# Editing an antibody Fv against an actinomycete Knr4/Smi1-like protein

The surface this antibody covers is mostly helical: two stretches of the target's chain, with their adjoining loops, offer a mix of small hydrophobic side chains and polar or charged ones. The target is a Knr4/Smi1-like domain-containing protein from Actinomycetes, possibly just one domain of it.

Target sequence: MRTRIELAGTFRLNPPASPAAIEREEVAYGGPLPQAYVELLQVSNGMCTDGSLSVLGAEGVVQRNADYEVQTCLPGYFMIGDDGGGSAILLNLRDRRIYEVDMGAMDEASLELCSESLDGLLALGTTLGEREG

Starting Fv, heavy and light variable domains: VH: DVQLQESGPSLVKPSQTLSLTCSVTGDSVGRRAWSWIRKFPGNRLEYMGYVLSDGDTYYNPSLKSRISITRDTSKNQYYLDLNSVTTEDTATYYCANGGLQYWGQGTLVTVSA VL: DIVLTQSPATLSVTPGNSVSLSCRASQSVISLLHWYQQKSHESPRLLIKAAAERESGIPSRFSGSGSGTDFTLSINSVETEDFGMYFCQQTGQLPPTFGGGTKLEIK

The two are predicted to dock like this:
Amino acid sequence: MRTRIELAGTFRLNPPASPAAIEREEVAYGGPLPQAYVELLQVSNGMCTDGSLSVLGAEGVVQRNADYEVQTCLPGYFMIGDDGGGSAILLNLRDRRIYEVDMGAMDEASLELCSESLDGLLALGTTLGEREG
Amino acid sequence: DVQLQESGPSLVKPSQTLSLTCSVTGDSVGRRAWSWIRKFPGNRLEYMGYVLSDGDTYYNPSLKSRISITRDTSKNQYYLDLNSVTTEDTATYYCANGGLQYWGQGTLVTVSA
Amino acid sequence: DIVLTQSPATLSVTPGNSVSLSCRASQSVISLLHWYQQKSHESPRLLIKAAAERESGIPSRFSGSGSGTDFTLSINSVETEDFGMYFCQQTGQLPPTFGGGTKLEIK
Repeated sequence: MRTRIELAGTFRLNPPASPAAIEREEVAYGGPLPQAYVELLQVSNGMCTDGSLSVLGAEGVVQRNADYEVQTCLPGYFMIGDDGGGSAILLNLRDRRIYEVDMGAMDEASLELCSESLDGLLALGTTLGEREG
Repeated sequence: DVQLQESGPSLVKPSQTLSLTCSVTGDSVGRRAWSWIRKFPGNRLEYMGYVLSDGDTYYNPSLKSRISITRDTSKNQYYLDLNSVTTEDTATYYCANGGLQYWGQGTLVTVSA
Repeated sequence: DIVLTQSPATLSVTPGNSVSLSCRASQSVISLLHWYQQKSHESPRLLIKAAAERESGIPSRFSGSGSGTDFTLSINSVETEDFGMYFCQQTGQLPPTFGGGTKLEIK
């Protein structure tokens, strides 16, 4: 996982998430949150770029996943952020890749590969929309 | 692997305090959330409460004045105290992690005169 | 408290057949509804979390669906080791609550 110093060059950071905040979310979720996301929360409780990439903090992340029916519509994915414009940023729990999907079309056919890993996404600091153009 | 084991009395008299211990191996009690659940005769399950890594607790309002969940990180154990028990507290008591993925084997506690 | 009503109370099935178990919540729990299996003399085992997410190590014949107030656990081609009690549990609102259970038994 990248350090706060490495991330601060690209992201606006928050203080690290408290263990209790993560634990409350895990109680509601019925298990651990994805490990890569928890490691990131321990560095910064959510973060965003000056562009469109926004990563959710711990508080309410399970509620956000439930509100968009991520676990129902896309089993095996977990929403960790958004692009501020209607696309969700999803972590695939099996391959650990990062996908984007239109929140209005939450299905497998609409998924687009965004990055090979969370670390790769953070290194680039961009969403798919920011890369095409 | 996380393992949990309940221990304590199998018989408690009405008006006494029911005290149970959960011994945890494979993880640190001080670094996770931990829960107590009970199952009444007739297969009715009740979530009793949890303790978080910072010591904060949640208690089911149905038990609020009677329940206490504490821990001893040096022994890697956490505890249930349920005060002023009645025969209606007869149940199998389970300890579990916060997300209820790992459960102890359960211990039957009978409350009778 | 949110009441979870499971139906049927008992379901008799011949191994190899498929079944569906219902859990209905008195208020919306969004998708924060979880399914547990408890076999005789064993502790509960988490099968499905967040309505549809299968826990690691759970056979693919188990699947969950639903959101809001109406949830289903499906078991395709029931095997002999699947007999036992099934409970739903919600974490959408405190206190977390459990359903009354469905007993799956051999026909």

All structures and outcomes here are computed, with each effect inferred by comparing predicted interfaces rather than measured. Numbering runs sequentially along each chain, not by an antibody convention. Binder residues are labelled heavy or light, and unlabelled residues belong to the target.

At the start, the heavy chain lies mainly along A20, E23, R24 and V27, while the light chain covers A28, Y29, V62, A66 and Q71. Each candidate is built on the current lead and compared with it.

## Heavy S53R and heavy G98K

With heavy S53R in CDR-H2 and heavy G98K in CDR-H3, predicted affinity is far lower. The serine hydrogen-bonds to E23 through both side chain and backbone, and the glycine only grazes V27. Two long cations may be hard to fit here, but the model cannot place the variant reliably, so its contacts are unknown. The starting design remains the current lead.

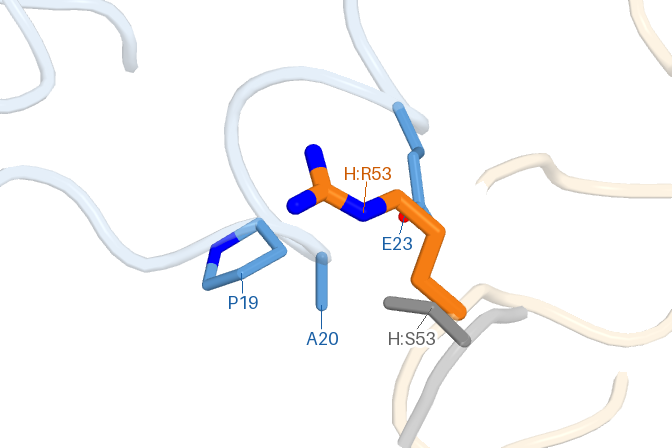
Heavy S53R near P19, A20 and E23, overlaid on the earlier pose, with the old side chain gray, the new one orange and the target blue. These views use one predicted model apiece and draw its polar contacts as dashes; the text goes by what most predictions agree on, which may be fewer bonds.

## Heavy S53R and light T91V

Pairing heavy S53R with light T91V in CDR-L3 gives a much poorer predicted binder. The threonine rests against A28 and hydrogen-bonds to its backbone. Valine has nearly the same shape but no hydroxyl, so this candidate removes a polar anchor from each chain. No dependable pose emerges to apportion the damage, and neither edit stays.

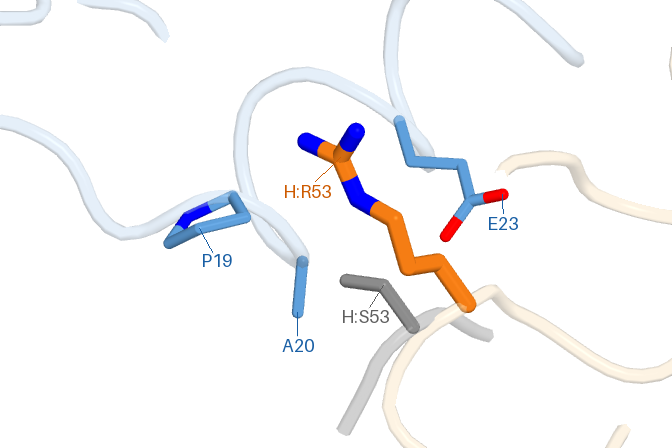
Heavy S53R beside P19, A20 and E23.

## Heavy Y50D, light A50S and light T91G

Predicted affinity is much lower with heavy Y50D, light A50S and light T91G. Heavy Y50 in CDR-H2 normally covers V27, a hydrophobic partner ill suited to aspartate. Light A50 in CDR-L2 touches Q71, and glycine at light 91 leaves no side chain for A28. These are plausible costs only, since the binding mode is uncertain. The lead is unchanged.

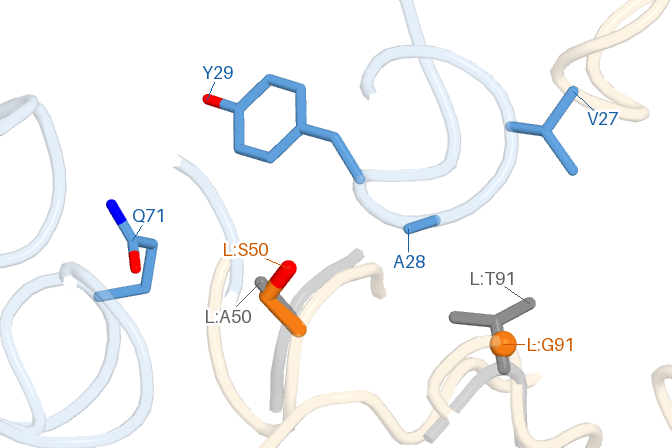
Light A50S and light T91G with V27, A28, Y29 and Q71.

## Heavy D54Y and light L32W

Heavy D54Y with light L32W also makes a far poorer predicted binder. The CDR-H2 aspartate hardly reaches A20, whereas the CDR-L1 leucine nestles against V62 and A66. Tryptophan may be too large for that spot, though the model settles on no pose to test the idea. Both edits are dropped.

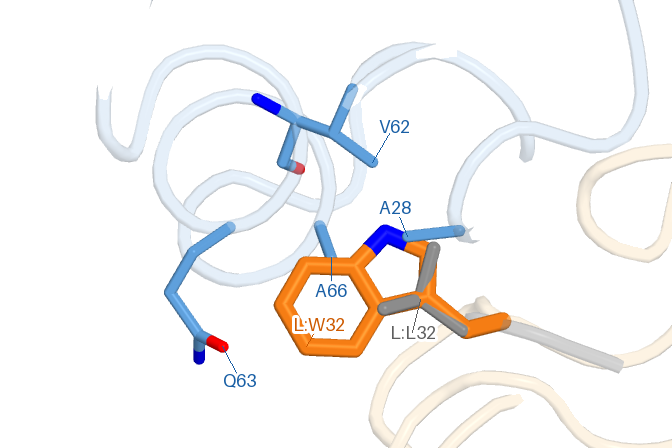
Light L32W overlaid on the earlier pose, near A28, V62, Q63 and A66.

## Heavy Y50Q, heavy S53T and light E53Y

The combination of heavy Y50Q, heavy S53T and light E53Y sends predicted affinity far lower. It takes the aromatic ring off V27, adds a methyl beside the hydroxyl that holds E23, and replaces a CDR-L2 glutamate that hydrogen-bonds to Y29 and touches Q71. With no trustworthy pose, any of these could be responsible, and the starting design stands.

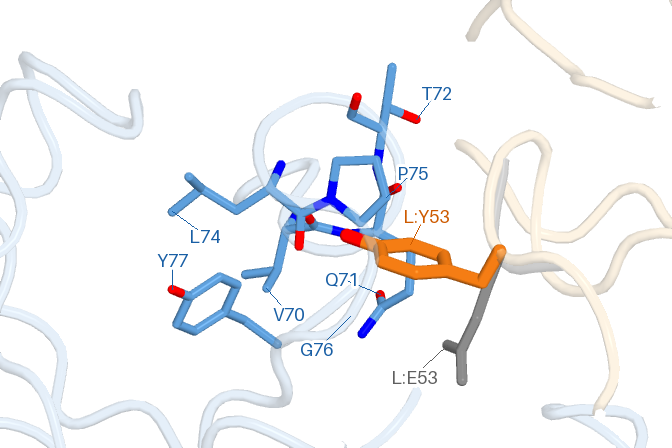
Light E53Y overlaid on the earlier pose, with the target segment around Q71, T72, P75 and Y77.

## Heavy G99A and light I30A

Heavy G99A with light I30A yields a better predicted binder. In CDR-H3, the glycine merely brushes E26, V27, G30 and G31, while alanine sits firmly against G30 and G31. Those glycines leave exposed backbone that a methyl group can approach closely. In CDR-L1, the smaller residue still touches A66, and neighbouring light S31 now meets it too. Either change could explain the gain, and both enter the current lead.

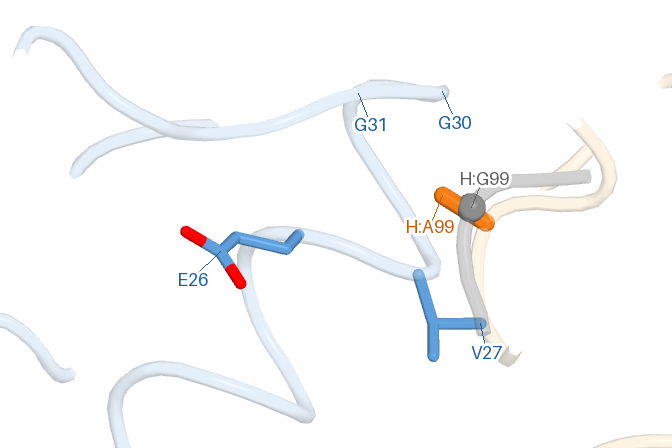
Heavy G99A facing E26, V27, G30 and G31.

## Heavy R32F and heavy A33H

Predicted affinity is far lower after heavy R32F and heavy A33H, both in CDR-H1. Heavy 32 stays at the fringe of E23, though it loses its favourable positive charge. Histidine keeps the alanine's contact with E23 and extends to V27, while heavy Y50 loses V27. The larger side chain seems to displace a useful neighbour. Neither edit is kept.

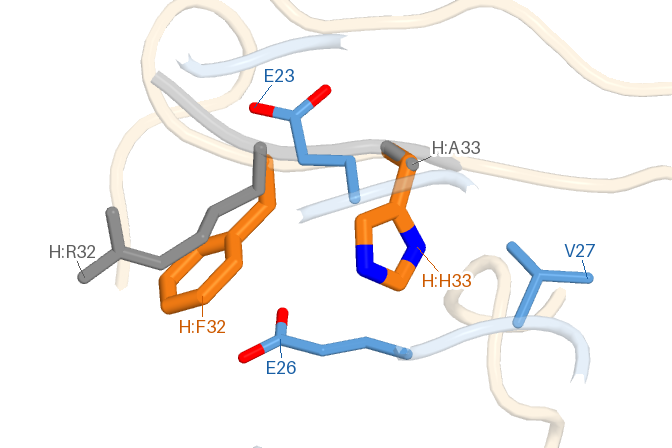
Heavy A33H and heavy R32F near E23, E26 and V27.

## Heavy R31K and light S31T

Two conservative CDR1 edits, heavy R31K and light S31T, give higher predicted affinity. Lysine, like arginine, only skims E23. The visible change is on the light chain, where threonine contacts E69 in place of the serine's A66. Its extra methyl may suit the glutamate's aliphatic stem, though the edits are not separated. Both join the current lead.

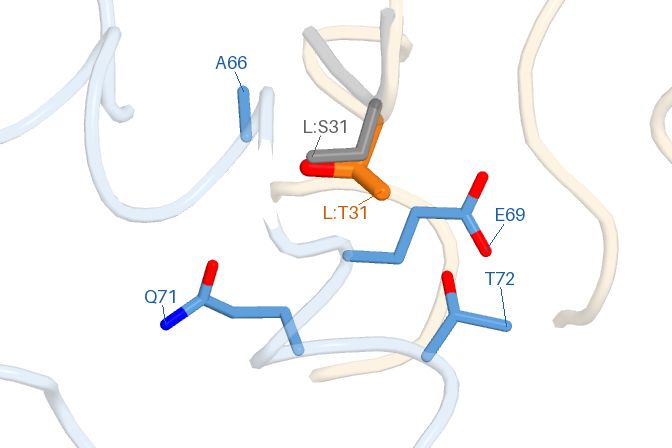
Light S31T among A66, E69, Q71 and T72.

## Light A52T, light G92Q and light P96F

The candidate with light A52T, light G92Q and light P96F is a better predicted binder. In CDR-L2, alanine scarcely reaches Q71 and T72, but threonine lies against Q71 and hydrogen-bonds to its backbone. In CDR-L3, glutamine turns a glancing approach to Q63 into a hydrogen bond, and phenylalanine reaches V27 where proline had no stable contact. Light S67 also gains T72, while heavy A99 loses G31.

Each edit supplies matching chemistry at an underused position, so the credit cannot be divided. All three are carried forward.

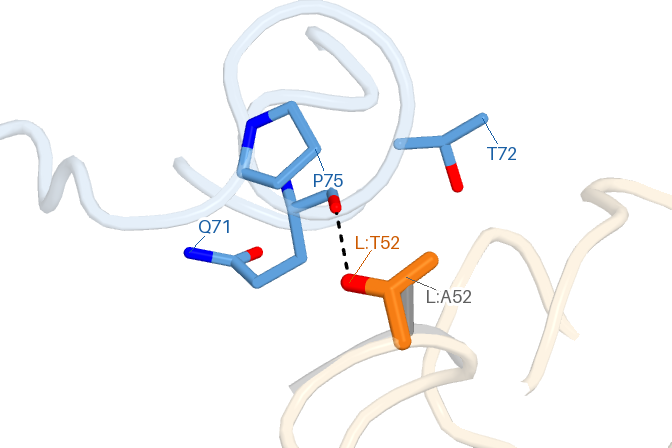
Light A52T beside Q71, T72 and P75.

## Heavy S53R and light F96M

Predicted affinity is lower with heavy S53R and light F96M. Arginine reaches P19 and keeps the backbone hydrogen bond to E23, but the serine's side-chain bond is gone and no salt bridge replaces it. Heavy D54 also loses the contact with A20 that it makes in the lead. Methionine still meets V27. All three S53R candidates fare worse, which suggests that a short hydroxyl suits E23 better, although the edit never appears alone. The current lead stays.

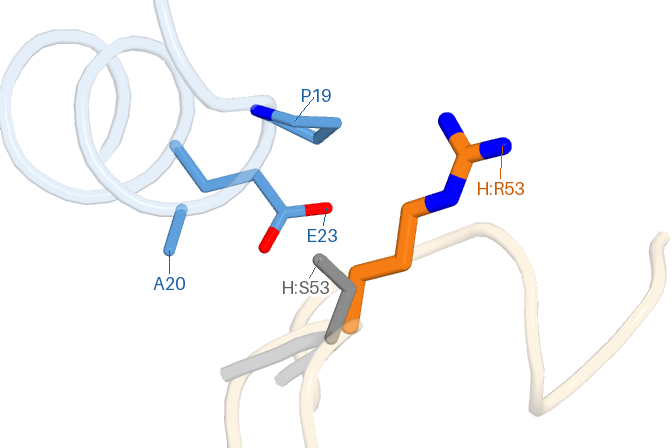
Heavy S53R alongside P19, A20 and E23.

## Heavy K31R and light L32Y

Reverting with heavy K31R while adding light L32Y produces a much poorer predicted binder. Heavy 31 remains marginal to E23. Tyrosine keeps the leucine's V62 and A66, adds Q63, and hydrogen-bonds to the backbone of V62 and Q63. However, light T31 loses E69 and light Q92 loses its bond to Q63. The ring may crowd its neighbours, though these contacts alone hardly explain so large a fall. Both edits are discarded.

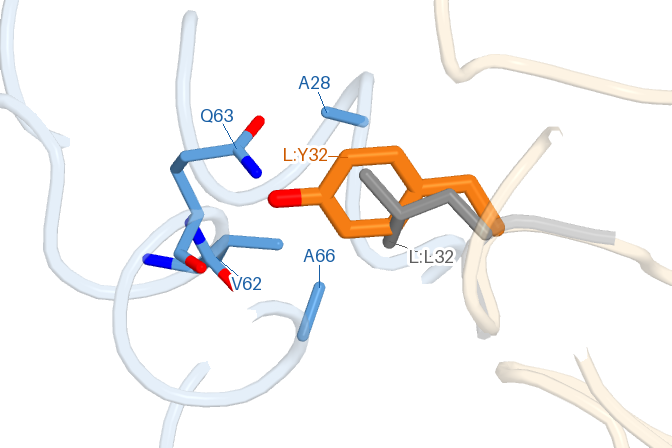
Light L32Y with A28, V62, Q63 and A66.

## Heavy A99H, light A30V and light H34F

Together, heavy A99H, light A30V and light H34F leave predicted affinity lower. Histidine at heavy 99 covers G31 as well as G30, and valine keeps A66. Phenylalanine in CDR-L1 touches Y29 and G30 but cannot make the histidine's hydrogen bond to the A28 backbone. Light T52 gains a bond to T72, yet heavy A33, D54 and Q101 lose E23, A20 and G31 respectively. The added bulk may shift the heavy chain, and the lead is retained.

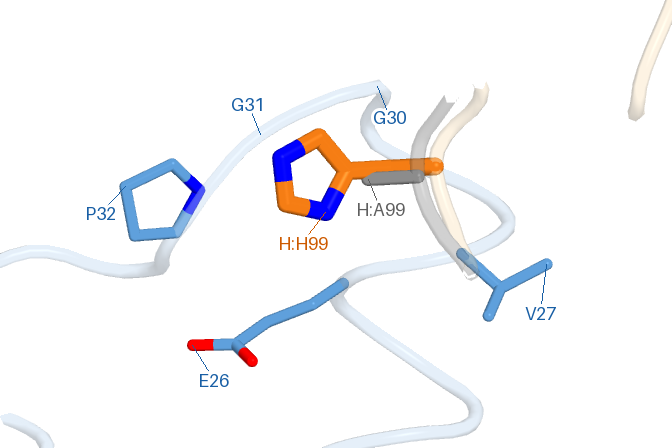
Heavy A99H against E26, V27, G30, G31 and P32.

## Heavy A33V and light A30S

Heavy A33V with light A30S is a poorer predicted binder. Serine preserves the A66 contact. Valine, like histidine earlier, spans E23 and V27, and heavy Y50 again loses V27. Heavy L52 and D54 also come away from A20. The repeated pattern suggests that heavy 33 must stay small for CDR-H2 to seat properly. Neither edit is adopted.

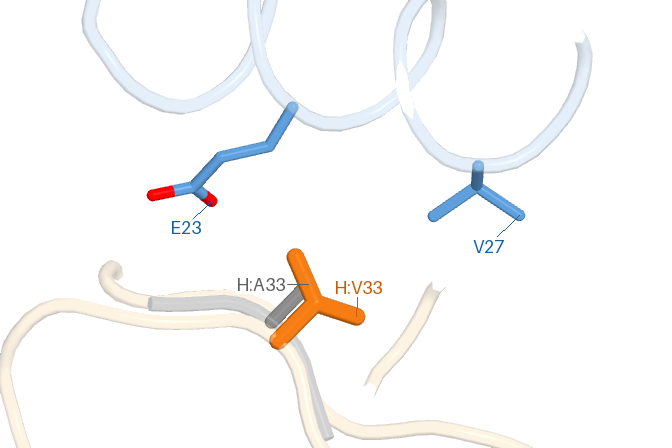
Heavy A33V next to E23 and V27.

## Light L32P and light A50P

Predicted affinity is far lower with light L32P and light A50P. Light 32 trades V62 and A66 for Q71, while light 50 keeps Y29 but loses Q71. Elsewhere, heavy A33 loses E23, light T31 loses E69 and light K49 loses Y29. Proline restricts the backbone and removes its amide hydrogen, so both loops may be reshaped. The current lead is unchanged.

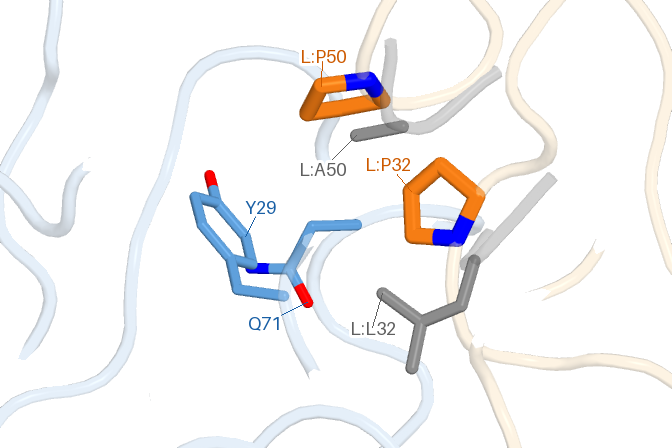
Light L32P and light A50P near Y29 and Q71, with the old binder overlaid on the new pose.

## The final design

The best design carries heavy R31K and G99A with light I30A, S31T, A52T, G92Q and P96F. Its predicted affinity is far higher than that of the starting Fv, and its interface is modelled with confidence.

Final sequence: VH: DVQLQESGPSLVKPSQTLSLTCSVTGDSVGKRAWSWIRKFPGNRLEYMGYVLSDGDTYYNPSLKSRISITRDTSKNQYYLDLNSVTTEDTATYYCANGALQYWGQGTLVTVSA VL: DIVLTQSPATLSVTPGNSVSLSCRASQSVATLLHWYQQKSHESPRLLIKAATERESGIPSRFSGSGSGTDFTLSINSVETEDFGMYFCQQTQQLPFTFGGGTKLEIK

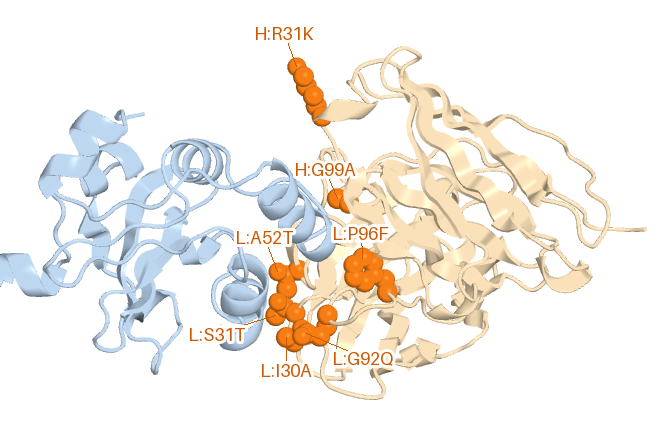
The final complex, target pale blue and binder pale orange, with side chains that differ from the start as orange spheres.

## What this target wants from a binder

Along the first helix, the predictions favor a small alanine at heavy 33 and a short hydroxyl at heavy 53 for E23, aromatics at heavy 50 and light 96 around V27, and a leucine at heavy 52 over A20 and R24. Heavy D56 supplies a salt bridge to R24 throughout the leads' lineage from start to finish, though it is never edited. The A28 backbone is served by hydrogen-bonding side chains at light 34 and 91, Y29 by light E53, and G30 by a single methyl at heavy 99.

On the second stretch, they favor leucine at light 32 against V62 and A66, alanines at light 30 and 50, and modest polar residues: light Q92 for Q63, light T31 for E69 and light T52 for the Q71 backbone.

They disfavor arginine at heavy 53, extra bulk at heavy 33, aromatics or proline at light 32, and loss of the groups that anchor V27 and A28. Because every candidate combines edits, these preferences are inferences. The predicted gains come mainly with filling underused positions while the existing contacts are left largely intact.